User: The target is a Nudix hydrolase domain-containing protein from Chloroflexota.

Target sequence: MEILPSLTFTVGFITQADKVLLLLRKKSPNKGKWNGVGGHIEPGESPYRCMQREIMEETSFYVDNLHFGGILTWTGFEIECGGLYIFTSKVNSQSLIACQEGELAWHPLQFAFSDPAVVDNIHYFLPPVMSGKAAAHYHFDYLNGSIVKYENNPLPDEVDIHAPYWGGRSK

Starting minibinder sequence: PPSLESRRAALEEQLRKAQRAMARLLRRIEAGEISLEELENSAEFMLSQIDDADLRAKVAAGFDILFEAHERIARQ

Structure prediction before any mutation:
């Protein structure tokens, strides 16, 4: 087993039919790119509870049906190395219109899979996650802002989305 | 431990996030896109995330307004 970096973030992809809810990032990392919703895990908070909180804060959806898609780790990015938990959740069609506000928007799922305006690692991990593949470890090495190596490995046994996080926040 | 100024800034940010979420909830209520059960669960969840008593009271008052709006729309 490789030693994992600290997994200190969550990212979530809320879907309805063939659409996915994305957030246009205004701050680094990924400023100016569409990403899933999410953020830092707080001390004492599990990744699952963190994802619920971030979704509520950023979208107003309350979700209790999160599907765990795996973990993502990286090296050579703006923060150098780190990791996050990937979640998805389906919502019903009655909620679509209320989420149309500025920097939060529903996009075709194909947009998330391939459009250059979307955070680049999403092109790699989201298609297998959305196709129902088992939770996996998606690893990315970056150089000068570009992905130079991608690996898709089995999920490490120690990953527990319900275990409280007690590490400090990364920089 | 964080300074008093840092704690105040964190509470102000938490309030801004809560207000933004409640504004979205109101729009969903007005569009008929949220059940009473989801609104109740949303309130319970958001209030459970707030340790500061003054902030929790402000958010609770905000949800009282949202529940009244939901009741009004549901009667239409």
């Amino acid at each position: 087993m490789e030693i994992l970096p600290s997994l200190t973030f969550t990212v979530g992809f809320i879907t309805q039919a063939d659409k996915v809810l994305l957030l246009l990032r205004k701050k680094s990392p990924n400023k100016g790119k569409w990403n899933g919703v999410g953020g830092h895990i707080e001390p004492g908070e599990s990744p699952y509870r963190c994802m619920q909180r971030e979704i509520m804060e950023e979208t107003s959806f309350y979700v209790d049906n999160l599907h765990f898609g795996g973990i993502l780790t990286w090296t050579g990015f703006e923060i150098e190395c780190g990791g996050l938990y990937i979640f998805t959740s389906k919502v019903n069609s009655q909620s679509l219109i209320a989420c149309q506000e500025g920097e939060l928007a529903w996009h075709p799922l194909q947009f998330a899979f391939s459009d250059p305006a979307v955070v680049d690692n999403i092109h790699y991990f989201l298609p297998p996650v959305m196709s129902g593949k088992a939770a996996a470890h998606y690893h990315f090495d970056y150089l000068n802002g570009s992905i130079v190596k991608y690996e898709n490995n089995p999920l490490p046994d120690e990953v527990d989305i319900h275990a409280p996080y007690w590490g400090g926040r990364s920089k | 431990p964080p300074s008093l100024e840092s704690r105040r800034a964190a509470l102000e940010e938490q309030l801004r996030k809560a207000q933004r979420a409640m504004a979205r909830l109101l729009r969903r209520i007005e569009a008929g896109e949220i059940s009473l059960e989801e609104l109740e669960n949303s309130a319970e969840f958001m209030l459970s995330q707030i340790d500061d008593a003054d902030l929790r009271a402000k958010v609770a008052a905000g949800f009282d307004i949202l529940f009244e709006a939901h009741e009004r729309i549901a009667r239409q």

Advisor: All structures and outcomes here are computed, and only experiments could confirm them.

User: What does p.Arg28Tyr do in the binder's first helix?

Advisor: The modelled interface deteriorates. Arg28 hydrogen-bonds to the backbone of target Ser60 and lies against Phe61 and Ala98. Tyrosine keeps the Phe61 contact, but bonds to the Thr59 backbone instead and loses Ala98. Nearby, binder Arg24 gains a hydrogen bond to target Ser60, while binder Arg27 loses its salt bridge to target Glu101. A rigid ring seems a poor replacement for arginine's flexible reach, and the starting design remains the parent.

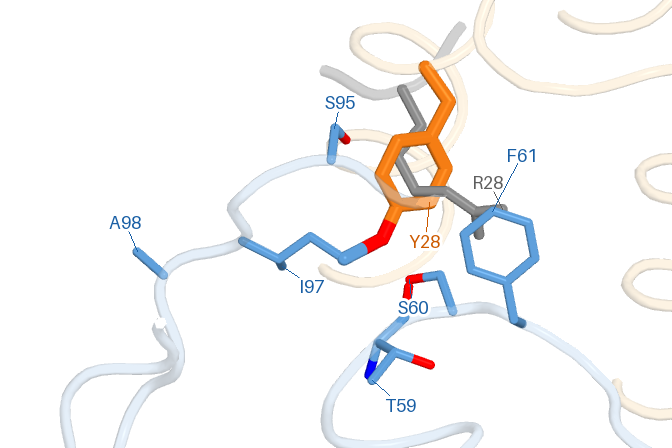
Binder p.Arg28Tyr near target Thr59, Ser60, Phe61 and Ala98, with the old side chain gray, the new one orange and target residues blue. Each close-up shows one of several predicted models, with close polar atoms joined by dashes; the text goes by what most predictions agree on, which may be fewer bonds.

User: And p.Arg24Asp, a turn earlier in that helix?

Advisor: The calculation strongly disfavors it. Arg24 hydrogen-bonds to the target's Glu58 backbone, rests on Thr59 and Ser60, and forms a salt bridge with Glu101. With aspartate, no reliable binding pose is predicted. A short, negative side chain probably cannot cover this surface and may be repelled by the nearby glutamates.

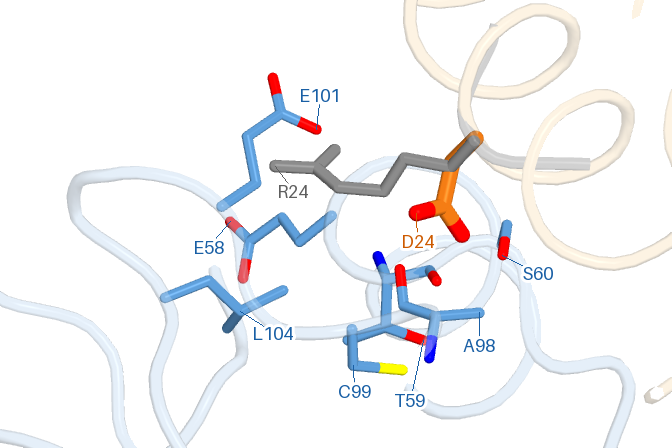
Binder p.Arg24Asp laid onto the parent's pose, near target Glu58, Thr59, Ser60 and Glu101.

User: How does p.Phe45Trp fare in the second helix?

Advisor: The modelled interface deteriorates sharply. Phe45 sits among target Arg49, Gln52, Arg53, Met56 and Tyr62, whose side chains offer nonpolar surface for a ring. Tryptophan loses Arg49 but keeps the rest. That alone hardly explains so large a setback, though the bigger ring may fit the site awkwardly.

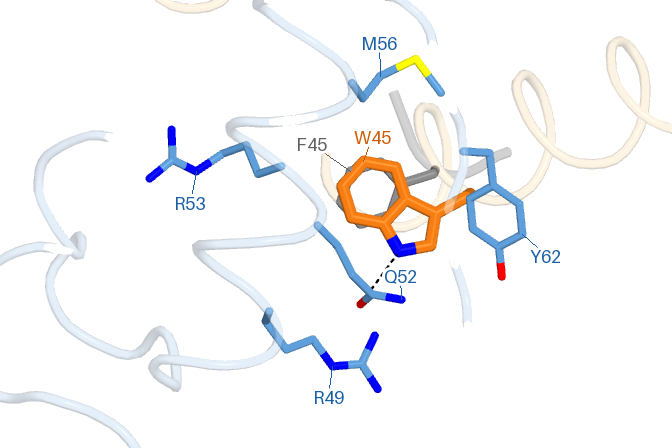
Binder p.Phe45Trp among target Arg49, Gln52, Arg53, Met56 and Tyr62.

User: What happens with p.Arg28Lys?

Advisor: It is heavily disfavored. Although the positive charge stays, the calculation no longer places the binder with any certainty. Together with the tyrosine result, this suggests that the target's Ser60 backbone and Phe61 suit arginine's flat, hydrogen-bonding guanidinium group, and that charge alone is insufficient.

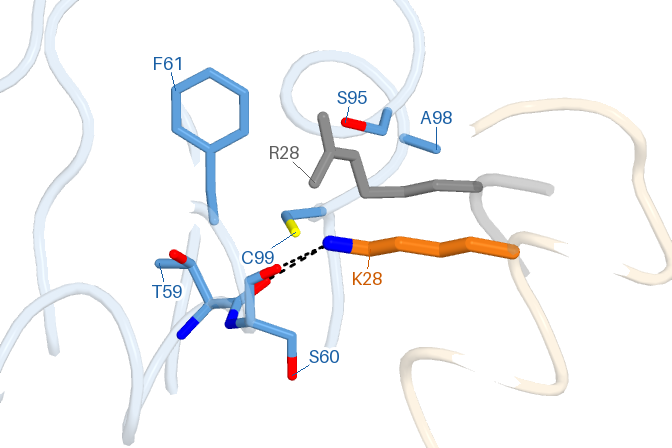
Binder p.Arg28Lys near target Ser60, Phe61 and Ala98.

User: What about p.Asn41Lys in the second helix?

Advisor: The modelled interface improves. Asn41 rests against target Tyr62. Lysine preserves that contact and adds a salt bridge to Asp64 in the same target loop, so the gain plausibly comes from a chain long enough to pass the ring and deliver a complementary charge. This variant becomes the parent.

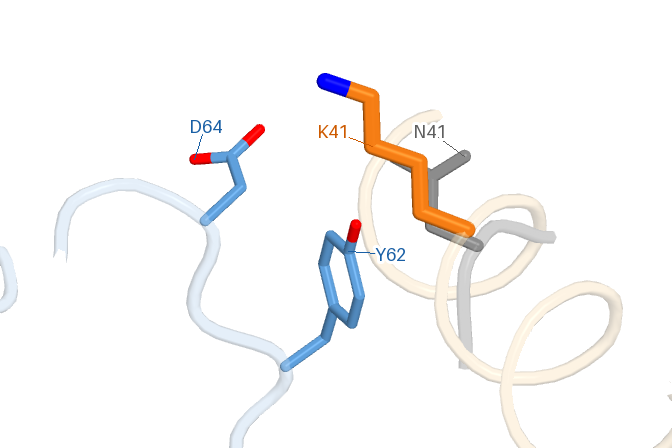
Binder p.Asn41Lys beside target Tyr62 and Asp64.

User: How does p.Glu33Arg compare with that parent?

Advisor: The calculation disfavors it. Glu33, in the loop between the binder's first and second helices, contacts target Gln94 and Ser95, with a backbone hydrogen bond to Ser95. Arginine only grazes Gln94, Leu96, Ile97 and Ala98. Losing the closer attachment at Ser95 may be the cost, and Glu33 stays.

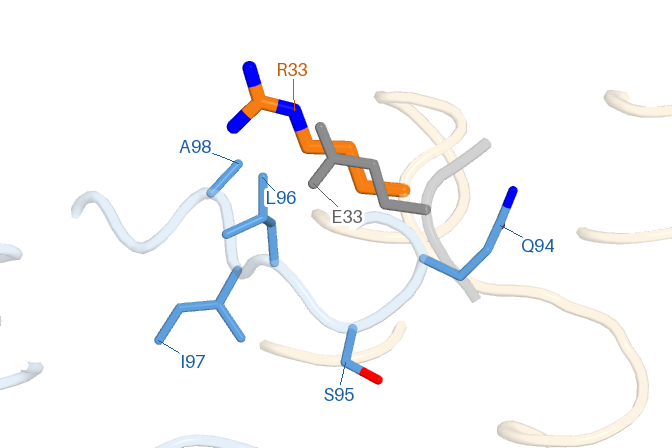
Binder p.Glu33Arg near target Gln94, Ser95, Leu96, Ile97 and Ala98.

User: And p.Arg20Lys in the first helix?

Advisor: The modelled interface is essentially unchanged. Neither residue makes a lasting contact with the target, which probably explains why the exchange matters so little. The parent keeps Arg20.

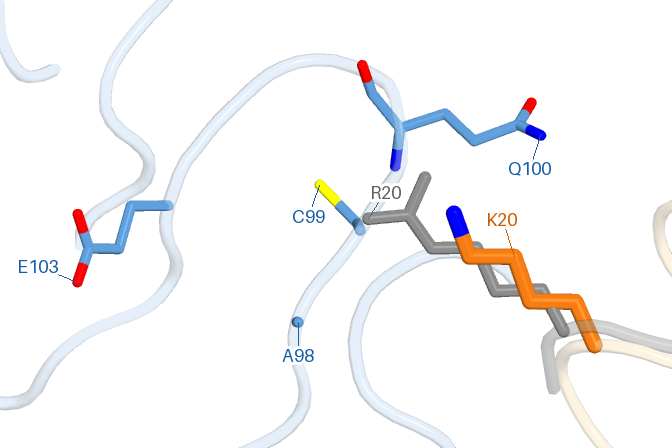
Binder p.Arg20Lys with target Ala98, Cys99, Gln100 and Glu103.

User: What does p.Glu33Tyr do in the binder's loop?

Advisor: The modelled interface deteriorates. Tyrosine merely brushes target Gln94, and glutamate's contact and backbone hydrogen bond with Ser95 disappear. As with arginine, the loop seems to give up its hold without getting a useful replacement, so the substitution is dropped.

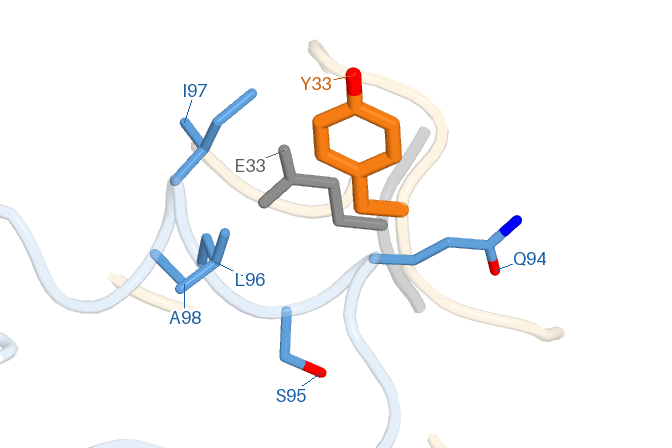
Binder p.Glu33Tyr near target Gln94 and Ser95.

User: What about p.Ile65Ala in the third helix?

Advisor: The calculation is indifferent to it. Position 65 lies away from the target with either side chain. The result says little about any role in the binder's own stability, and Ile65 is retained.

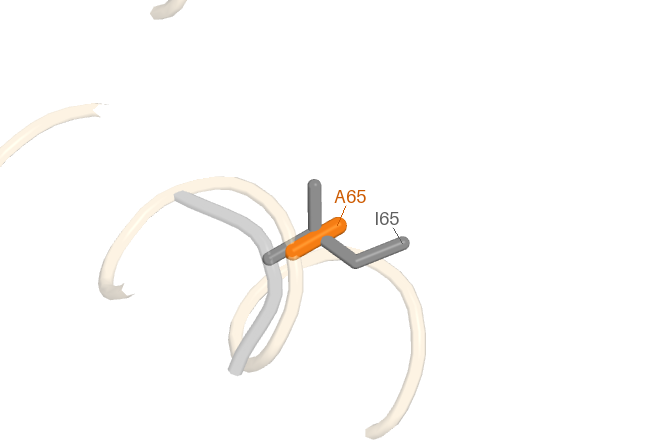
Binder p.Ile65Ala, with no target residue close enough to be drawn.

User: How does p.Arg24Trp turn out?

Advisor: It is disfavored. In the current parent, Arg24 lies along target Thr59 and Ser60. Tryptophan keeps Ser60 but leaves Thr59 and reaches toward Ile97, Ala98 and Cys99. Touching more of the target does not help here, perhaps because a broad, rigid ring follows the Thr59 and Ser60 surface less well than a slender chain.

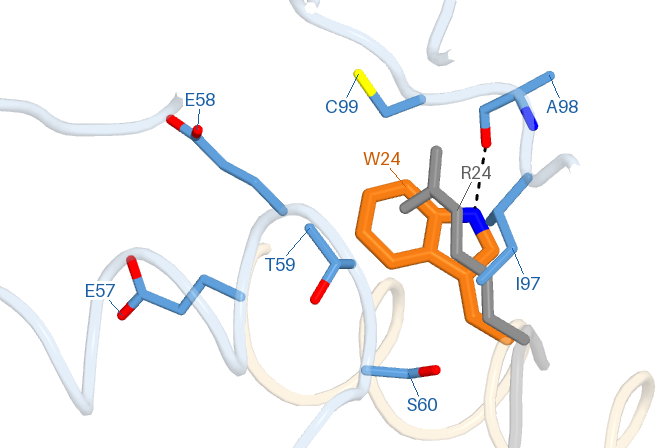
Binder p.Arg24Trp near target Thr59, Ser60, Ile97, Ala98 and Cys99.

User: And p.Ala21Val, also in the first helix?

Advisor: The calculation favors it. Ala21 scarcely reaches target Met56 and Ser60, whereas valine settles against both and against Glu57. Its extra methyl groups probably fill a gap at the end of the target helix. Binder Lys17 also loses an unfavorable approach to the like-charged target Arg53, although binder Arg24 slips off target Thr59 and binder Glu33 loosens from target Ser95. Val21 joins Lys41 in the parent.

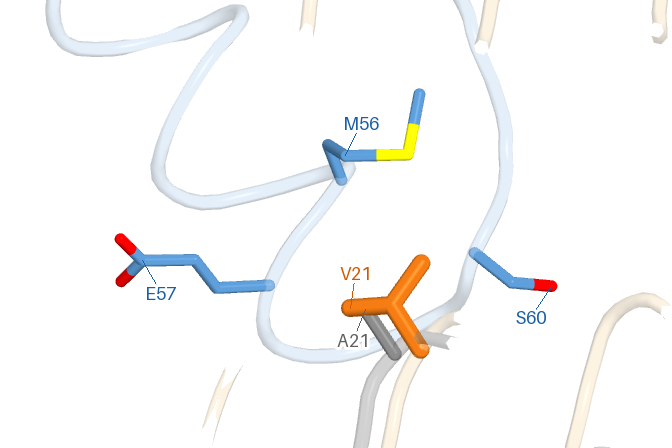
Binder p.Ala21Val against target Met56, Glu57 and Ser60.

User: What is the effect of p.Phe45Gly?

Advisor: The modelled interface deteriorates severely. The ring's contacts with target Arg49, Gln52, Arg53 and Met56 vanish, leaving only a faint touch on Tyr62. Binder Lys41 loses target Tyr62 and Asp64, and binder Ser48 loses its hydrogen bond to target Arg49. Binder Gln49 now meets target Arg53, but so does the like charge of binder Lys17. The ring appears to anchor its neighbors as well, and glycine may also weaken the helix.

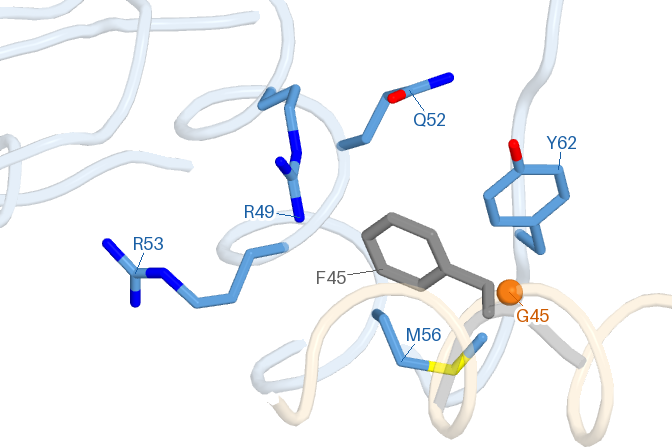
Binder p.Phe45Gly among target Arg49, Gln52, Arg53, Met56 and Tyr62.

User: How about p.Arg27Ala in the first helix?

Advisor: The modelled interface holds about level. Alanine gives up the salt bridge to target Glu101 and makes no regular contact of its own. That ion pair seems to contribute little, as is common where water competes for the charges. With nothing gained, Arg27 stays.

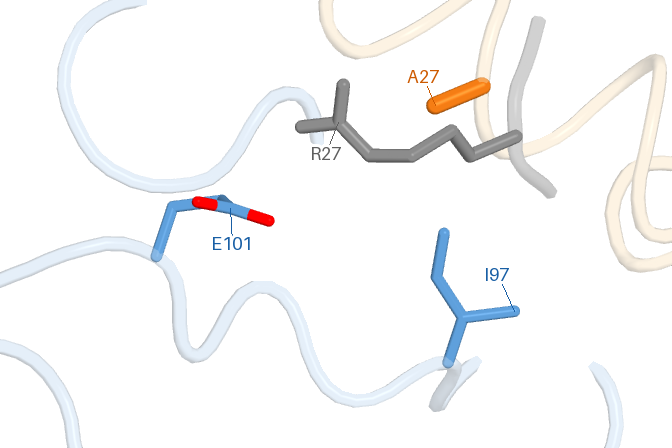
Binder p.Arg27Ala near target Ile97 and Glu101.

User: What does p.Glu33Tyr do now that the parent carries Val21?

Advisor: This time it is neither favored nor disfavored. In this parent Glu33 only skims target Gln94, Ser95 and Ile97, and tyrosine lies against Gln94 and Ile97. Glutamate's hold on Ser95 has already loosened, so there is probably less to lose. The same substitution can thus behave differently in different parents. Glu33 is kept.

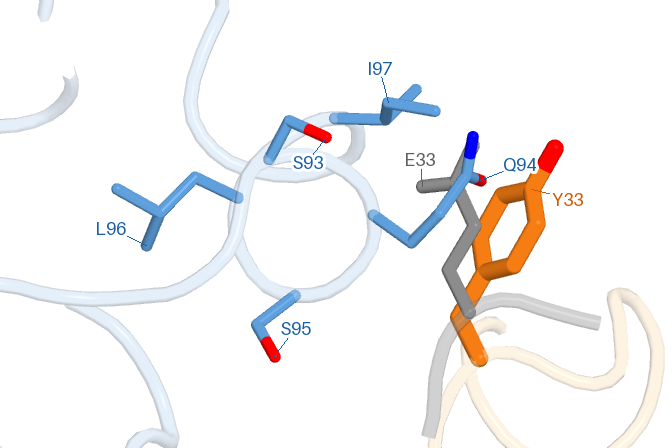
Binder p.Glu33Tyr near target Gln94, Ser95 and Ile97.

User: And p.Phe45Tyr?

Advisor: The calculation finds no real difference. Tyrosine retains target Gln52, Met56 and Tyr62 and hydrogen-bonds to the Arg53 backbone. Against that, the ring loses target Arg49, binder Ser48 and Gln49 lose their hydrogen bonds to it, and binder Lys41 loses its salt bridge to target Asp64. Gains and losses may cancel. Since tryptophan also loses Arg49 and fares far worse, ring size seems more important than that contact. Phe45 remains.

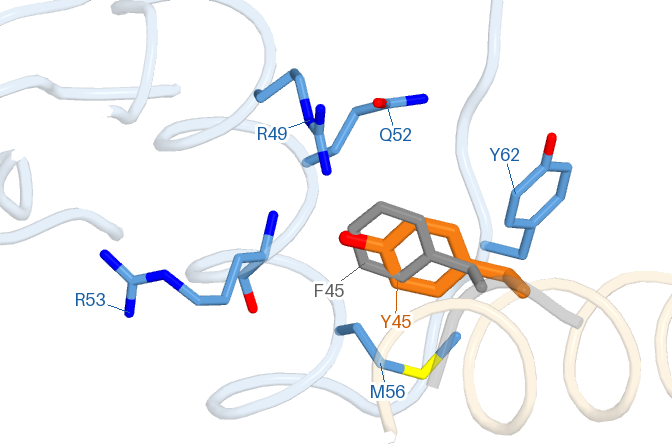
Binder p.Phe45Tyr among target Arg49, Gln52, Arg53, Met56 and Tyr62.

User: What comes of p.Ser48Glu in the second helix?

Advisor: The modelled interface neither improves nor deteriorates appreciably. Serine's hydrogen bond to target Arg49 becomes a salt bridge. Binder Gln49 loses its own bond to that arginine, while binder Glu38 gains one to the target's Tyr62 backbone. This looks like an even trade of polar contacts, and the parent keeps Ser48.

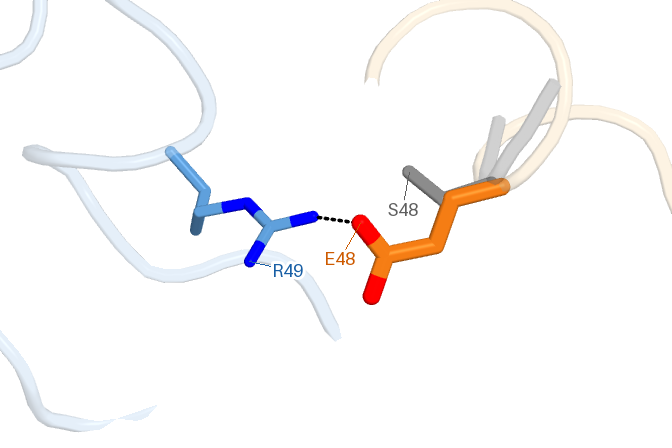
Binder p.Ser48Glu beside target Arg49.

User: How does p.Arg24Met fare?

Advisor: The modelled interface improves. In this parent Arg24 hydrogen-bonds to the target's Glu58 backbone and touches Ser60. Methionine gives up the hydrogen bond but lies against both Thr59 and Ser60. Elsewhere, binder Glu38 gains a bond to the target's Tyr62 backbone, and binder Arg27 loses its salt bridge to target Glu101. Considering aspartate and tryptophan too, the site seems to prefer a long, flexible, unbranched chain, with no need for positive charge. Met24 is carried forward.

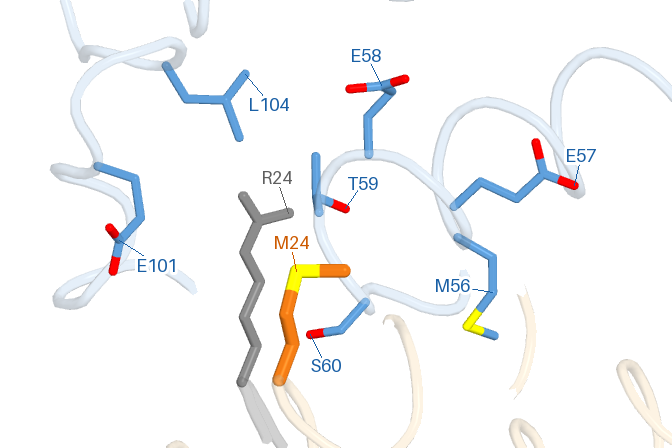
Binder p.Arg24Met near target Glu58, Thr59, Ser60 and Glu101.

User: Which design is best overall, and what does this target want from a binder?

Advisor: The best design combines p.Ala21Val, p.Arg24Met and p.Asn41Lys. The calculation favors it by a wide margin over the start and is confident about its interface.

Final sequence: PPSLESRRAALEEQLRKAQRVMAMLLRRIEAGEISLEELEKSAEFMLSQIDDADLRAKVAAGFDILFEAHERIARQ

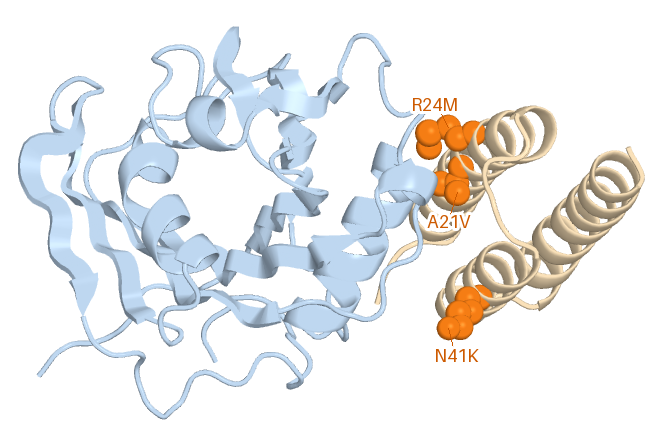
The whole final complex, with the target pale blue, the binder pale orange and the side chains that differ from the start as orange spheres.

The predictions favor a binder whose first two helices cover the target helix from Arg49 to Thr59 and the following loop through Asp64. On the binder's first helix, they favor compact, nonpolar valine at 21 against target Met56, Glu57 and Ser60, flexible methionine at 24 along Thr59 and Ser60, and arginine at 28 to hydrogen-bond with Ser60 and rest on Phe61.

On the second helix, they favor phenylalanine or tyrosine at 45, beside target Gln52, Arg53, Met56 and Tyr62, and lysine at 41 to reach past Tyr62 to Asp64. Binder position 48 can meet target Arg49 with either serine or glutamate. Binder Leu25, Glu38, Met46 and Gln49 also contact the target, but no variant tests them directly.

The substitutions to avoid, by these predictions, are aspartate or tryptophan at binder position 24, lysine or tyrosine at 28, and glycine or tryptophan at 45. Replacing binder Glu33 is disfavored while it holds target Ser95, and the changes tried at binder positions 20, 27 and 65 make little difference. Overall, the calculation favors side chains that fit closely around target Met56, Ser60 and Tyr62, and an added salt bridge or extra bulk does not by itself ensure a better modelled interface.